# Designing a nanobody against UPF0235 protein OCAR_4310/OCA5_c02140

Target sequence: MTDPWRYATHGVMVAVRVTPRGGRDAVDGIEMLANGKSVVKVRVRVAAEGGEANRAVTELFAGLLRVPKSKVKVASGVTSRIKQIAIEGDPKQLGEALKAATSIES

Starting nanobody, numbered sequentially: EVQLVESGGGLVQAGGSLRLSCAASGSKFSIPVLRWYRQAPGKQRELVASIVLGSTTRYVDSVKGRFTISRDNAENTLYLQMNSLKPEDTAVYYCWDPGGAGNLNQYWGQGTQVTVSS

Computed backbone of the complex, before any changes:
């Protein structure tokens, strides 16, 4: 229904659900939460807690969008499985890259 | 920059199999999203399969159970294993790279012809 990211002046903010210990890093698509909001579903190989999960998520998105790691940060949800990931860059270019990575049909 | 070259097409009888390959060059880094498209004569190009990060795969209904998309995680090489081929699978098959945030140019290969005879 709605995209799990929003546009800002200098980038995008992406709502993400992180599943730890998923065997491999993966992007599983978009999920609608019970509150009607959407998230990008991701899996990481590491445990959900501590800096490892946050680092794994930021590295995953940096690679996915082909932007430097320094441009990707966990903006909120540092200890939560639902995180807000801030990505610096051209909002339009980032939005198109996110659509390509999360949707097979658009 | 990035160049995609498809191979593995040919003429095959219905029920047969082919394995398509797509080699990417001009990039030392992994391409995170890759897709196969096909275009039959007189029709629009249509999505066949998609793979994200070498793990998440999706297929159009008409090829589910018959086609398998895969890639080498360490390499920019994309594959499409096509089994139980039907005449309606006849098309030019293309691989596709959507590009990244810093490079919005989408990259297409030249295509490889697949012809399935009845």
């Amino acid at each position: 229904m709605t995209d799990p990211w929003r546009y800002a002046t200098h980038g995008v903010m992406v709502a993400v659900r992180v599943t730890p210990r998923g065997g491999r890093d993966a992007v599983d698509g978009i999920e609608m939460l019970a509150n009607g909001k959407s998230v990008v579903k991701v899996r990481v190989r590491v445990a959900a807690e501590g800096g490892e999960a946050n680092r794994a998520v930021t590295e995953l998105f940096a690679g996915l969008l082909r932007v430097p790691k320094s441009k990707v940060k966990v903006a909120s949800g540092v200890t939560s499985r639902i995180k807000q990931i801030a990505i610096e860059g051209d909002p339009k270019q980032l939005g198109e890259a996110l659509k390509a990575a999360t949707s097979i049909e658009s | 920059e990035v160049q995609l070259v498809e191979s593995g097409g040919g003429l095959v009888q219905a029920g047969g199999s082919l394995r398509l390959s797509c080699a990417a060059s001009g990039s030392k880094f992994s391409i995170p999203v890759l897709r196969w498209y096909r275009q039959a004569p007189g029709k629009q190009r249509e999505l066949v399969a998609s793979i994200v990060l070498g793990s998440t795969t999706r297929y159009v209904d008409s090829v589910k159970g018959r086609f398998t998309i895969s890639r080498d995680n360490a390499e920019n090489t994309l594959y499409l294993q096509m089994n139980s081929l039907k005449p309606e699978d006849t098309a030019v098959y293309y691989c596709w790279d959507p590009g990244g945030a810093g490079n919005l140019n989408q990259y297409w290969g030249q295509g490889t012809q697949v012809t399935v005879s009845s």

Nothing here is measured: all structures and effects on binding are a model's predictions.

## P32T and P98L

What happens when prolines in CDR1 and CDR3 become threonine and leucine? Predicted affinity is lower than for the start, which remains the working design. Neither nanobody has a reliable placement on the target, so contacts offer no explanation.

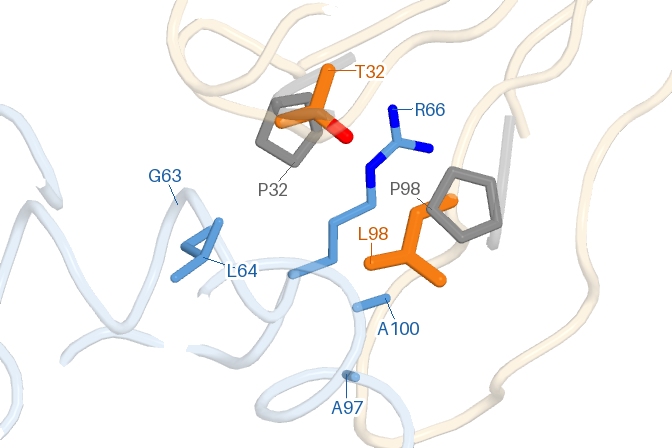
P32T and P98L with target L64, R66 and A97; old side chains are gray, new ones orange and target residues blue. Dashes in these pictures mark polar contacts in a single prediction; the description keeps to bonds found in a majority of the models.

## P32W and S55D

How about tryptophan in CDR1 and aspartate in CDR2? This mutant is less likely to bind, by the model. Its placement is also uncertain, leaving the cause unknown.

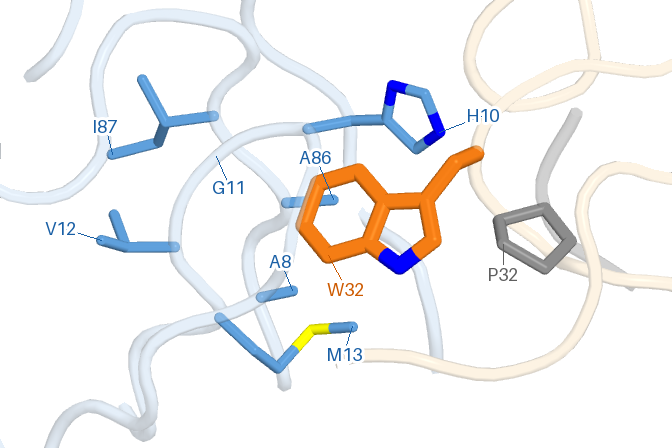
P32W with target H10, V12 and M13, the old binder overlaid on the new pose.

## T56D and A101W

What do an acid in CDR2 and a large ring in CDR3 do? The pair is computed to be unfavorable. Again there is no dependable interface to interpret.

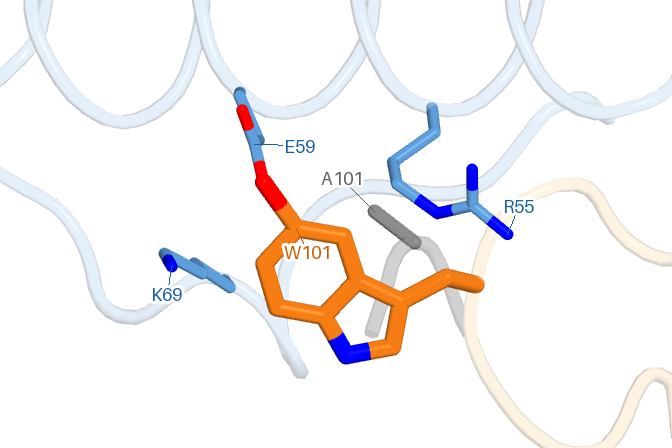
A101W with target R55, E59 and K69, the old binder overlaid on the new pose.

## V33I and G54Y

What follows from larger side chains in CDR1 and CDR2? Predicted affinity is higher, and this mutant becomes the working design.

A credible pose appears. Binder I33 rests against the target's helical L64, A100 and A101, a nonpolar patch suited to isoleucine. Binder Y54 lies against target R24 and makes a backbone hydrogen bond to it. Either mutation, or both, may settle the complex.

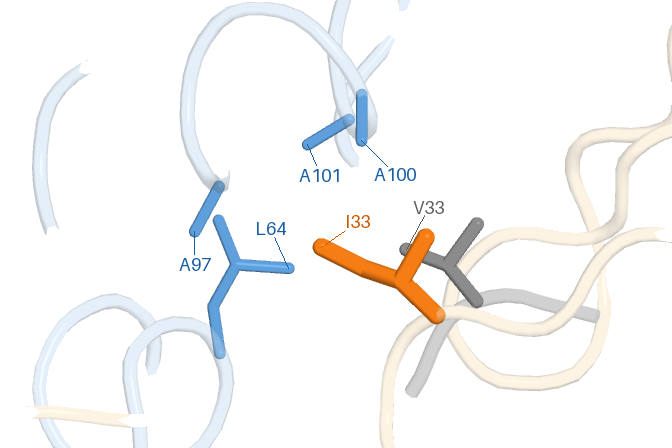
V33I with target L64, A97, A100 and A101.

## T56P and L104G

What if CDR2 gains a proline and CDR3 a glycine? The mutant is more likely to bind, by the model, and both mutations join the working design.

Binder T56 hydrogen-bonds to the backbone of target V27; proline only grazes target D28, but neighboring S55 takes over the bond. Binder L53 leaves target A26. Where binder L104 brushes target D90 and Q93, glycine makes a backbone hydrogen bond to Q93, perhaps because it can approach more closely.

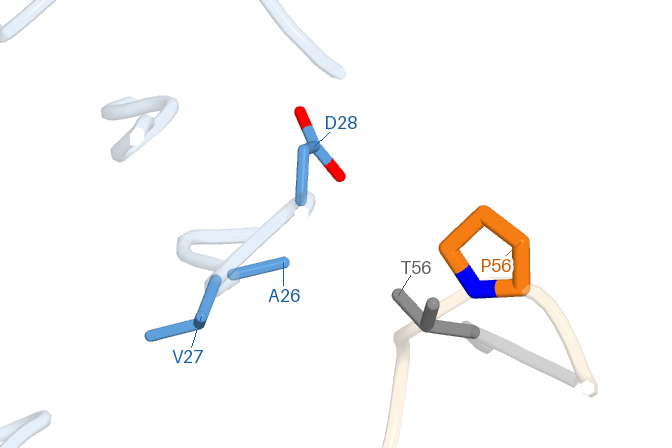
T56P with target A26, V27 and D28.

## I31V and G104S

How does a shorter CDR1 side chain fare alongside a CDR3 serine? Predicted affinity is much lower. Binder residue 31 skims target R66 either way, while S104 loses glycine's backbone bond to target Q93. That loss is the likelier cause, though the mutations are not tested separately.

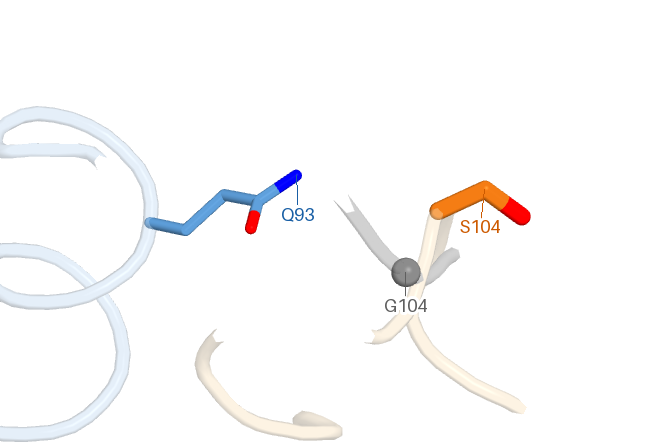
G104S with target Q93.

## V52L and Y54P

What comes of placing leucine and proline in CDR2? The combination is computed to be strongly unfavorable. In the working design, binder V52 meets target A101, and Y54 packs against and hydrogen-bonds to target R24. The mutant has no reliable pose; leucine may crowd its site, and proline lacks tyrosine's aromatic surface.

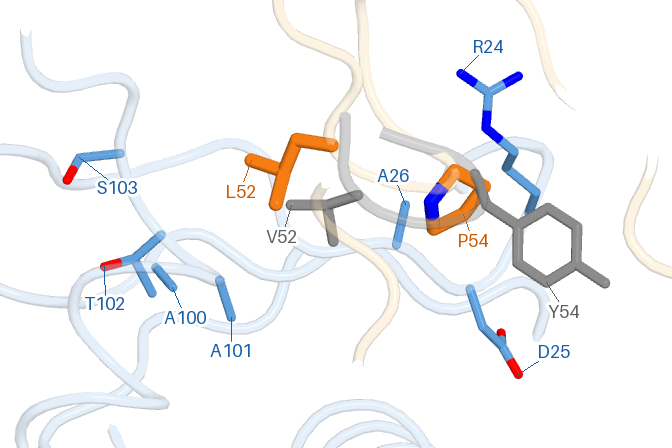
V52L and Y54P with target R24, A26 and A101.

## L53R and A101S

What about arginine in CDR2 and serine in CDR3? The mutant is far more likely to bind, by the model, and becomes the working design.

Binder L53 has no lasting contact, and arginine only brushes target G63 and L64. Binder A101 packs against target L65 and L94, with backbone-to-backbone bonds to L65 and D90; serine's backbone pairs with target R66 instead.

Binder I33 shifts from target A100 to A97, and Y54 from target R24 to D25 and A26. The gain may reflect this wider reseating, and neither mutation can take sole credit.

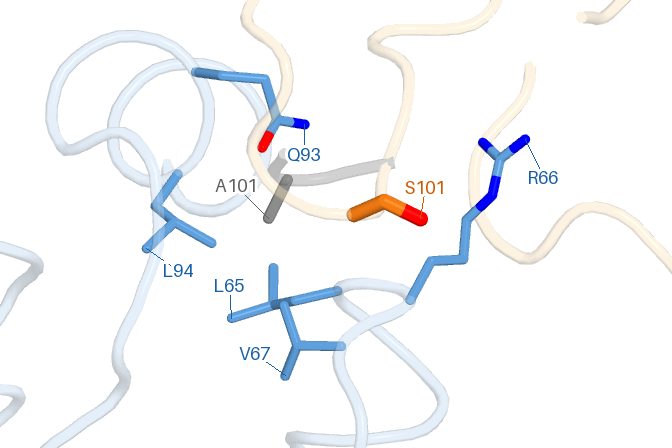
A101S with target L65, R66 and L94.

## D97N and G99S

What happens when CDR3 loses a charge and a glycine? Predicted affinity is sharply lower. Binder D97 forms a salt bridge with target R66, whereas neutral asparagine finds no steady partner, a plausible cost.

Binder G99 bonds through its backbone to target R66 and Q93; serine bonds only to Q93. Binder S101 adds a bond to R66's backbone, but Y54 slips off target D25 and V27.

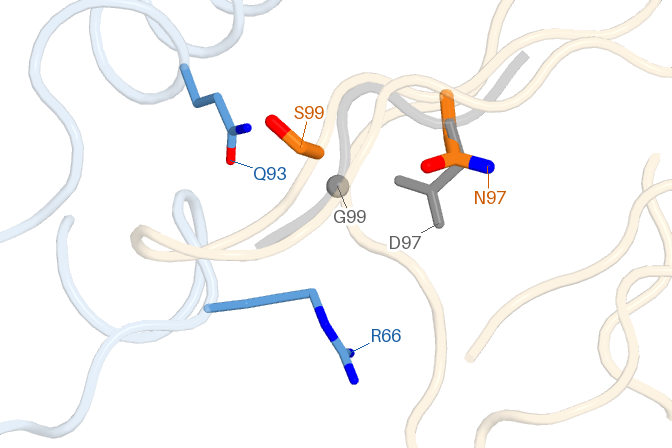
D97N and G99S with target R66 and Q93.

## P32A and Y54F

What if CDR1's proline becomes alanine and CDR2's tyrosine drops its hydroxyl? The mutant is much less likely to bind, by the model, and its placement becomes uncertain.

In the working design, binder P32 sits against target L64 and R66, where alanine would offer less surface. Binder Y54 covers target D25, A26, V27 and L60, pairing backbones with V27.

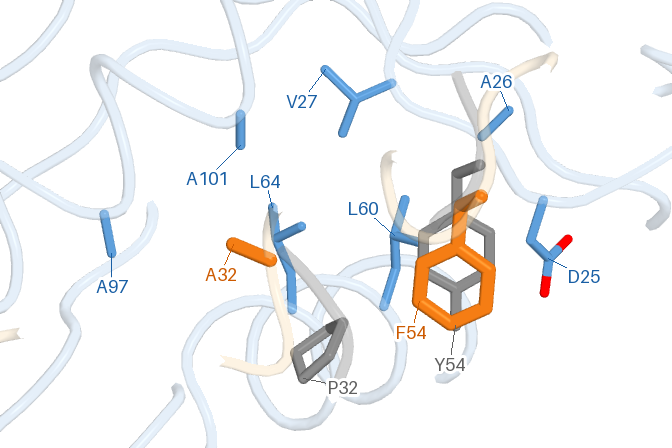
P32A and Y54F with target A26, V27, L60 and L64.

## P32L and D97L

How does leucine fare at these CDR1 and CDR3 sites? The pair is computed to be highly unfavorable, with no dependable pose. Both original residues contact target R66. Leucine cannot replace aspartate's salt bridge, and may fit proline's place poorly.

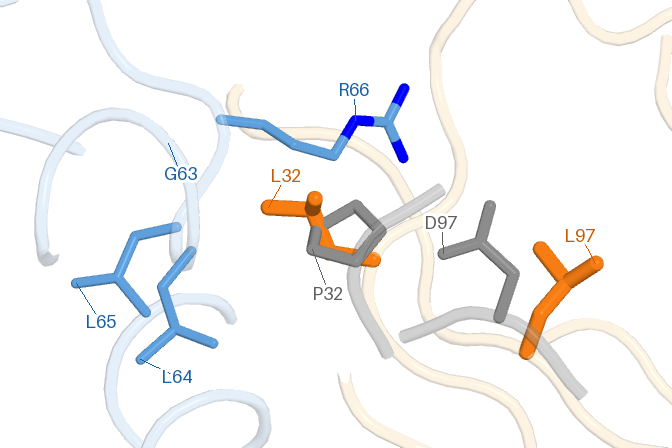
P32L and D97L with target L64, L65 and R66.

## Y54F and P98L

What does the CDR2 phenylalanine do alongside a CDR3 leucine? Predicted affinity is far lower, and the pose is unreliable. Binder P98 rests on target A97 and bonds through its backbone to Q93, an arrangement its rigid ring may support.

Both Y54F mutants fare badly, but each carries another mutation, and the contacts show no clear role for the hydroxyl.

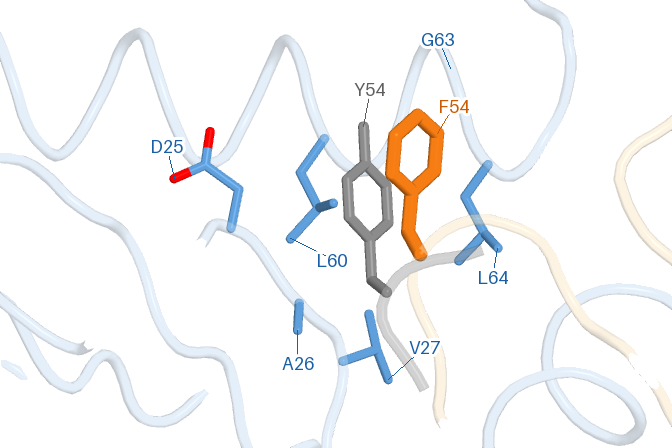
Y54F with target D25, A26, V27 and L60.

## R58K and D97G

What follows from exchanging bases in CDR2 and removing CDR3's acid? By the model, the mutant is far less likely to bind, and it has no settled position. Binder R58 lies against target I104, where lysine may pack differently. Glycine, like asparagine and leucine, lacks D97's charge for target R66.

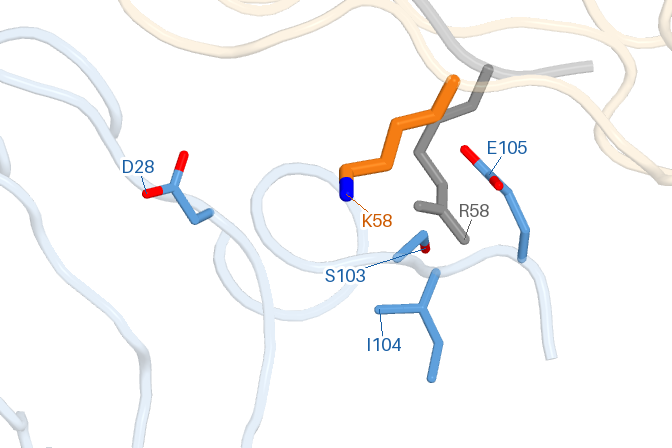
R58K with target S103, I104 and E105.

## P32E and G100T

How about glutamate in CDR1 and threonine in CDR3? They are computed to be strongly unfavorable together, leaving no credible pose. Glutamate would put a charge where binder P32 meets nonpolar target L64. Binder G100 only skims target L65, R66 and Q93, but branched threonine might distort the loop.

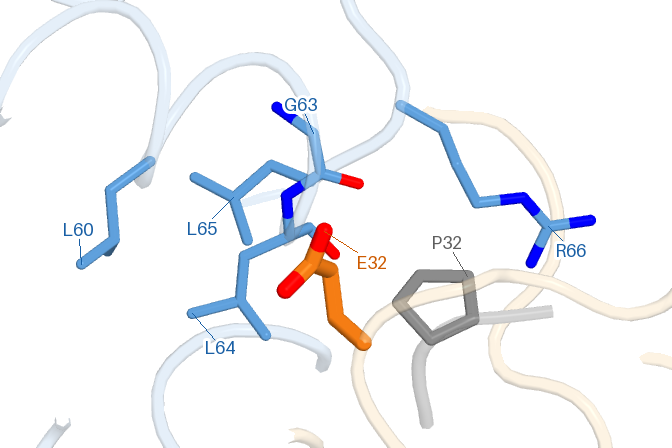
P32E with target L64 and R66, the mutant overlaid on the working design's pose.

## R35G and R53K

What if arginines in CDR1 and CDR2 become glycine and lysine? Predicted affinity is much lower. Binder R35 packs against target A100 and hydrogen-bonds to the backbones of A100, S103 and E105. Glycine keeps none of this, probably the main cost, since K53 grazes target L64 much as arginine does.

Binder L47 and S50 pick up target A100, while I33, L47 and Y54 lose target A101, S106 and D25, respectively.

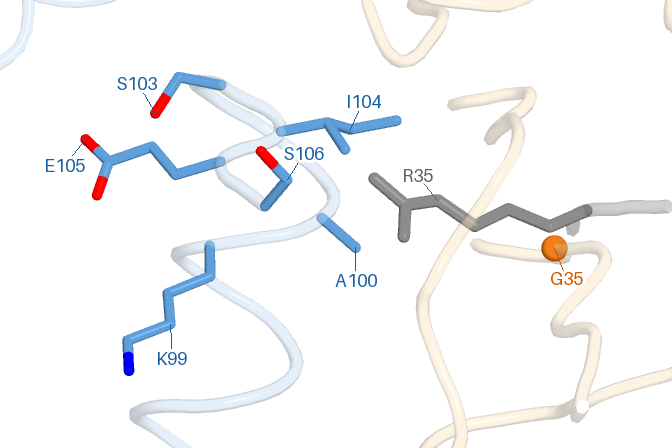
R35G with target A100, S103 and E105.

## R35H and R58W

How do rings compare with these CDR1 and CDR2 arginines? The mutant is much less likely to bind, by the model, and cannot be placed reliably. Histidine is probably too short for binder R35's network of backbone bonds, and tryptophan may crowd target I104.

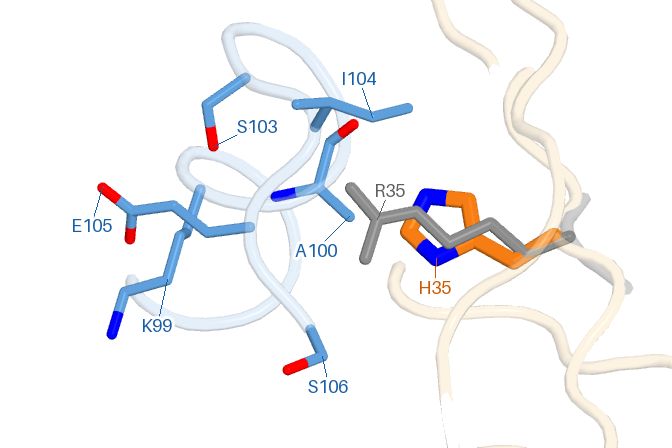
R35H with target A100, S103 and E105, the mutant overlaid on the working design's pose.

## R35Y and G104K

What do tyrosine in CDR1 and lysine in CDR3 bring? Predicted affinity is sharply lower, with no trustworthy pose. Tyrosine lacks arginine's multiple hydrogen-bond donors. Binder G104 now only brushes target D90 and Q93, so its value may lie in smallness or flexibility.

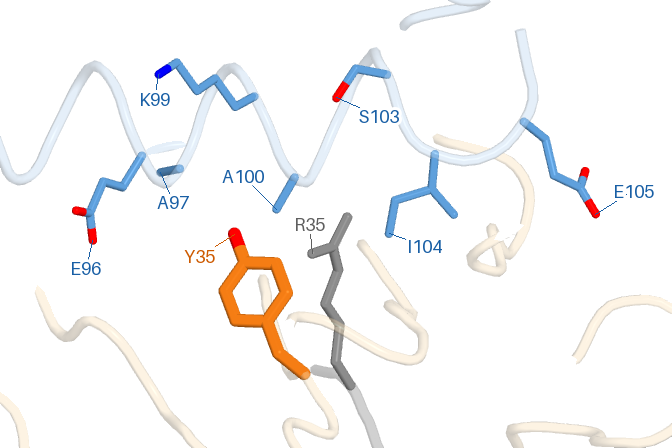
R35Y with target A100, S103 and E105.

## S55L and G102Q

What happens with leucine in CDR2 and glutamine in CDR3? The pair is computed to be highly unfavorable. Binder L55 packs against target V27 but cannot make serine's bond to its backbone. Binder G102 skims target G89, D90 and Q93, whereas glutamine rests on P68.

Binder S101 gains target D90 and L94, while Y54 moves to target R24, losing D25 and V27. Losing both backbone bonds with V27 may outweigh the new contacts.

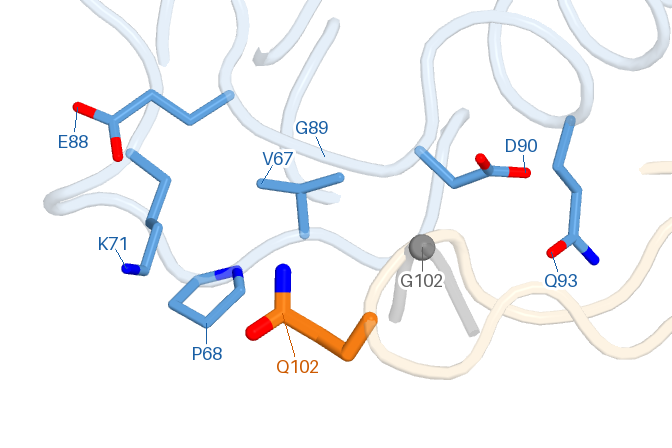
G102Q with target P68, G89, D90 and Q93.

## The best design and what the target wants

The best design carries V33I, L53R, G54Y, T56P, A101S and L104G. It has a confidently modelled interface and much higher predicted affinity than the start.

Its sequence: EVQLVESGGGLVQAGGSLRLSCAASGSKFSIPILRWYRQAPGKQRELVASIVRYSPTRYVDSVKGRFTISRDNAENTLYLQMNSLKPEDTAVYYCWDPGGSGNGNQYWGQGTQVTVSS

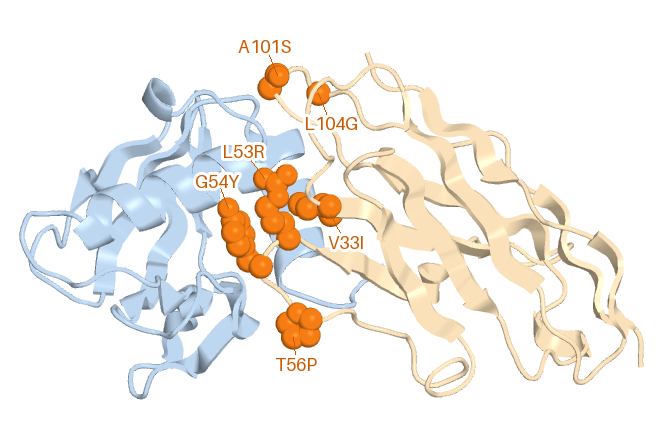
The whole complex, target pale blue and binder pale orange, with mutated side chains as orange spheres.

The predictions favor compact nonpolar residues against the target's helices: binder P32, I33, V52 and P98 cover target L64, A97 and A101, with W96 against A100. Along the target's strand, they favor tyrosine at binder 54 and serine at 55, both bonding to V27's backbone.

Charge is favored where it has partners: binder D97 for target R66, and binder R35 for the backbone of the target's tail. There, binder R58 and framework L47 also pack against target I104. In CDR3, small G99 and S101 make backbone bonds to target R66, and G99 also to Q93.

The predictions argue against removing those charges, replacing binder P32, P98 or Y54, or enlarging the glycines at binder 99, 100, 102 and 104. Because every mutant pairs two mutations, these single-position preferences remain inferences.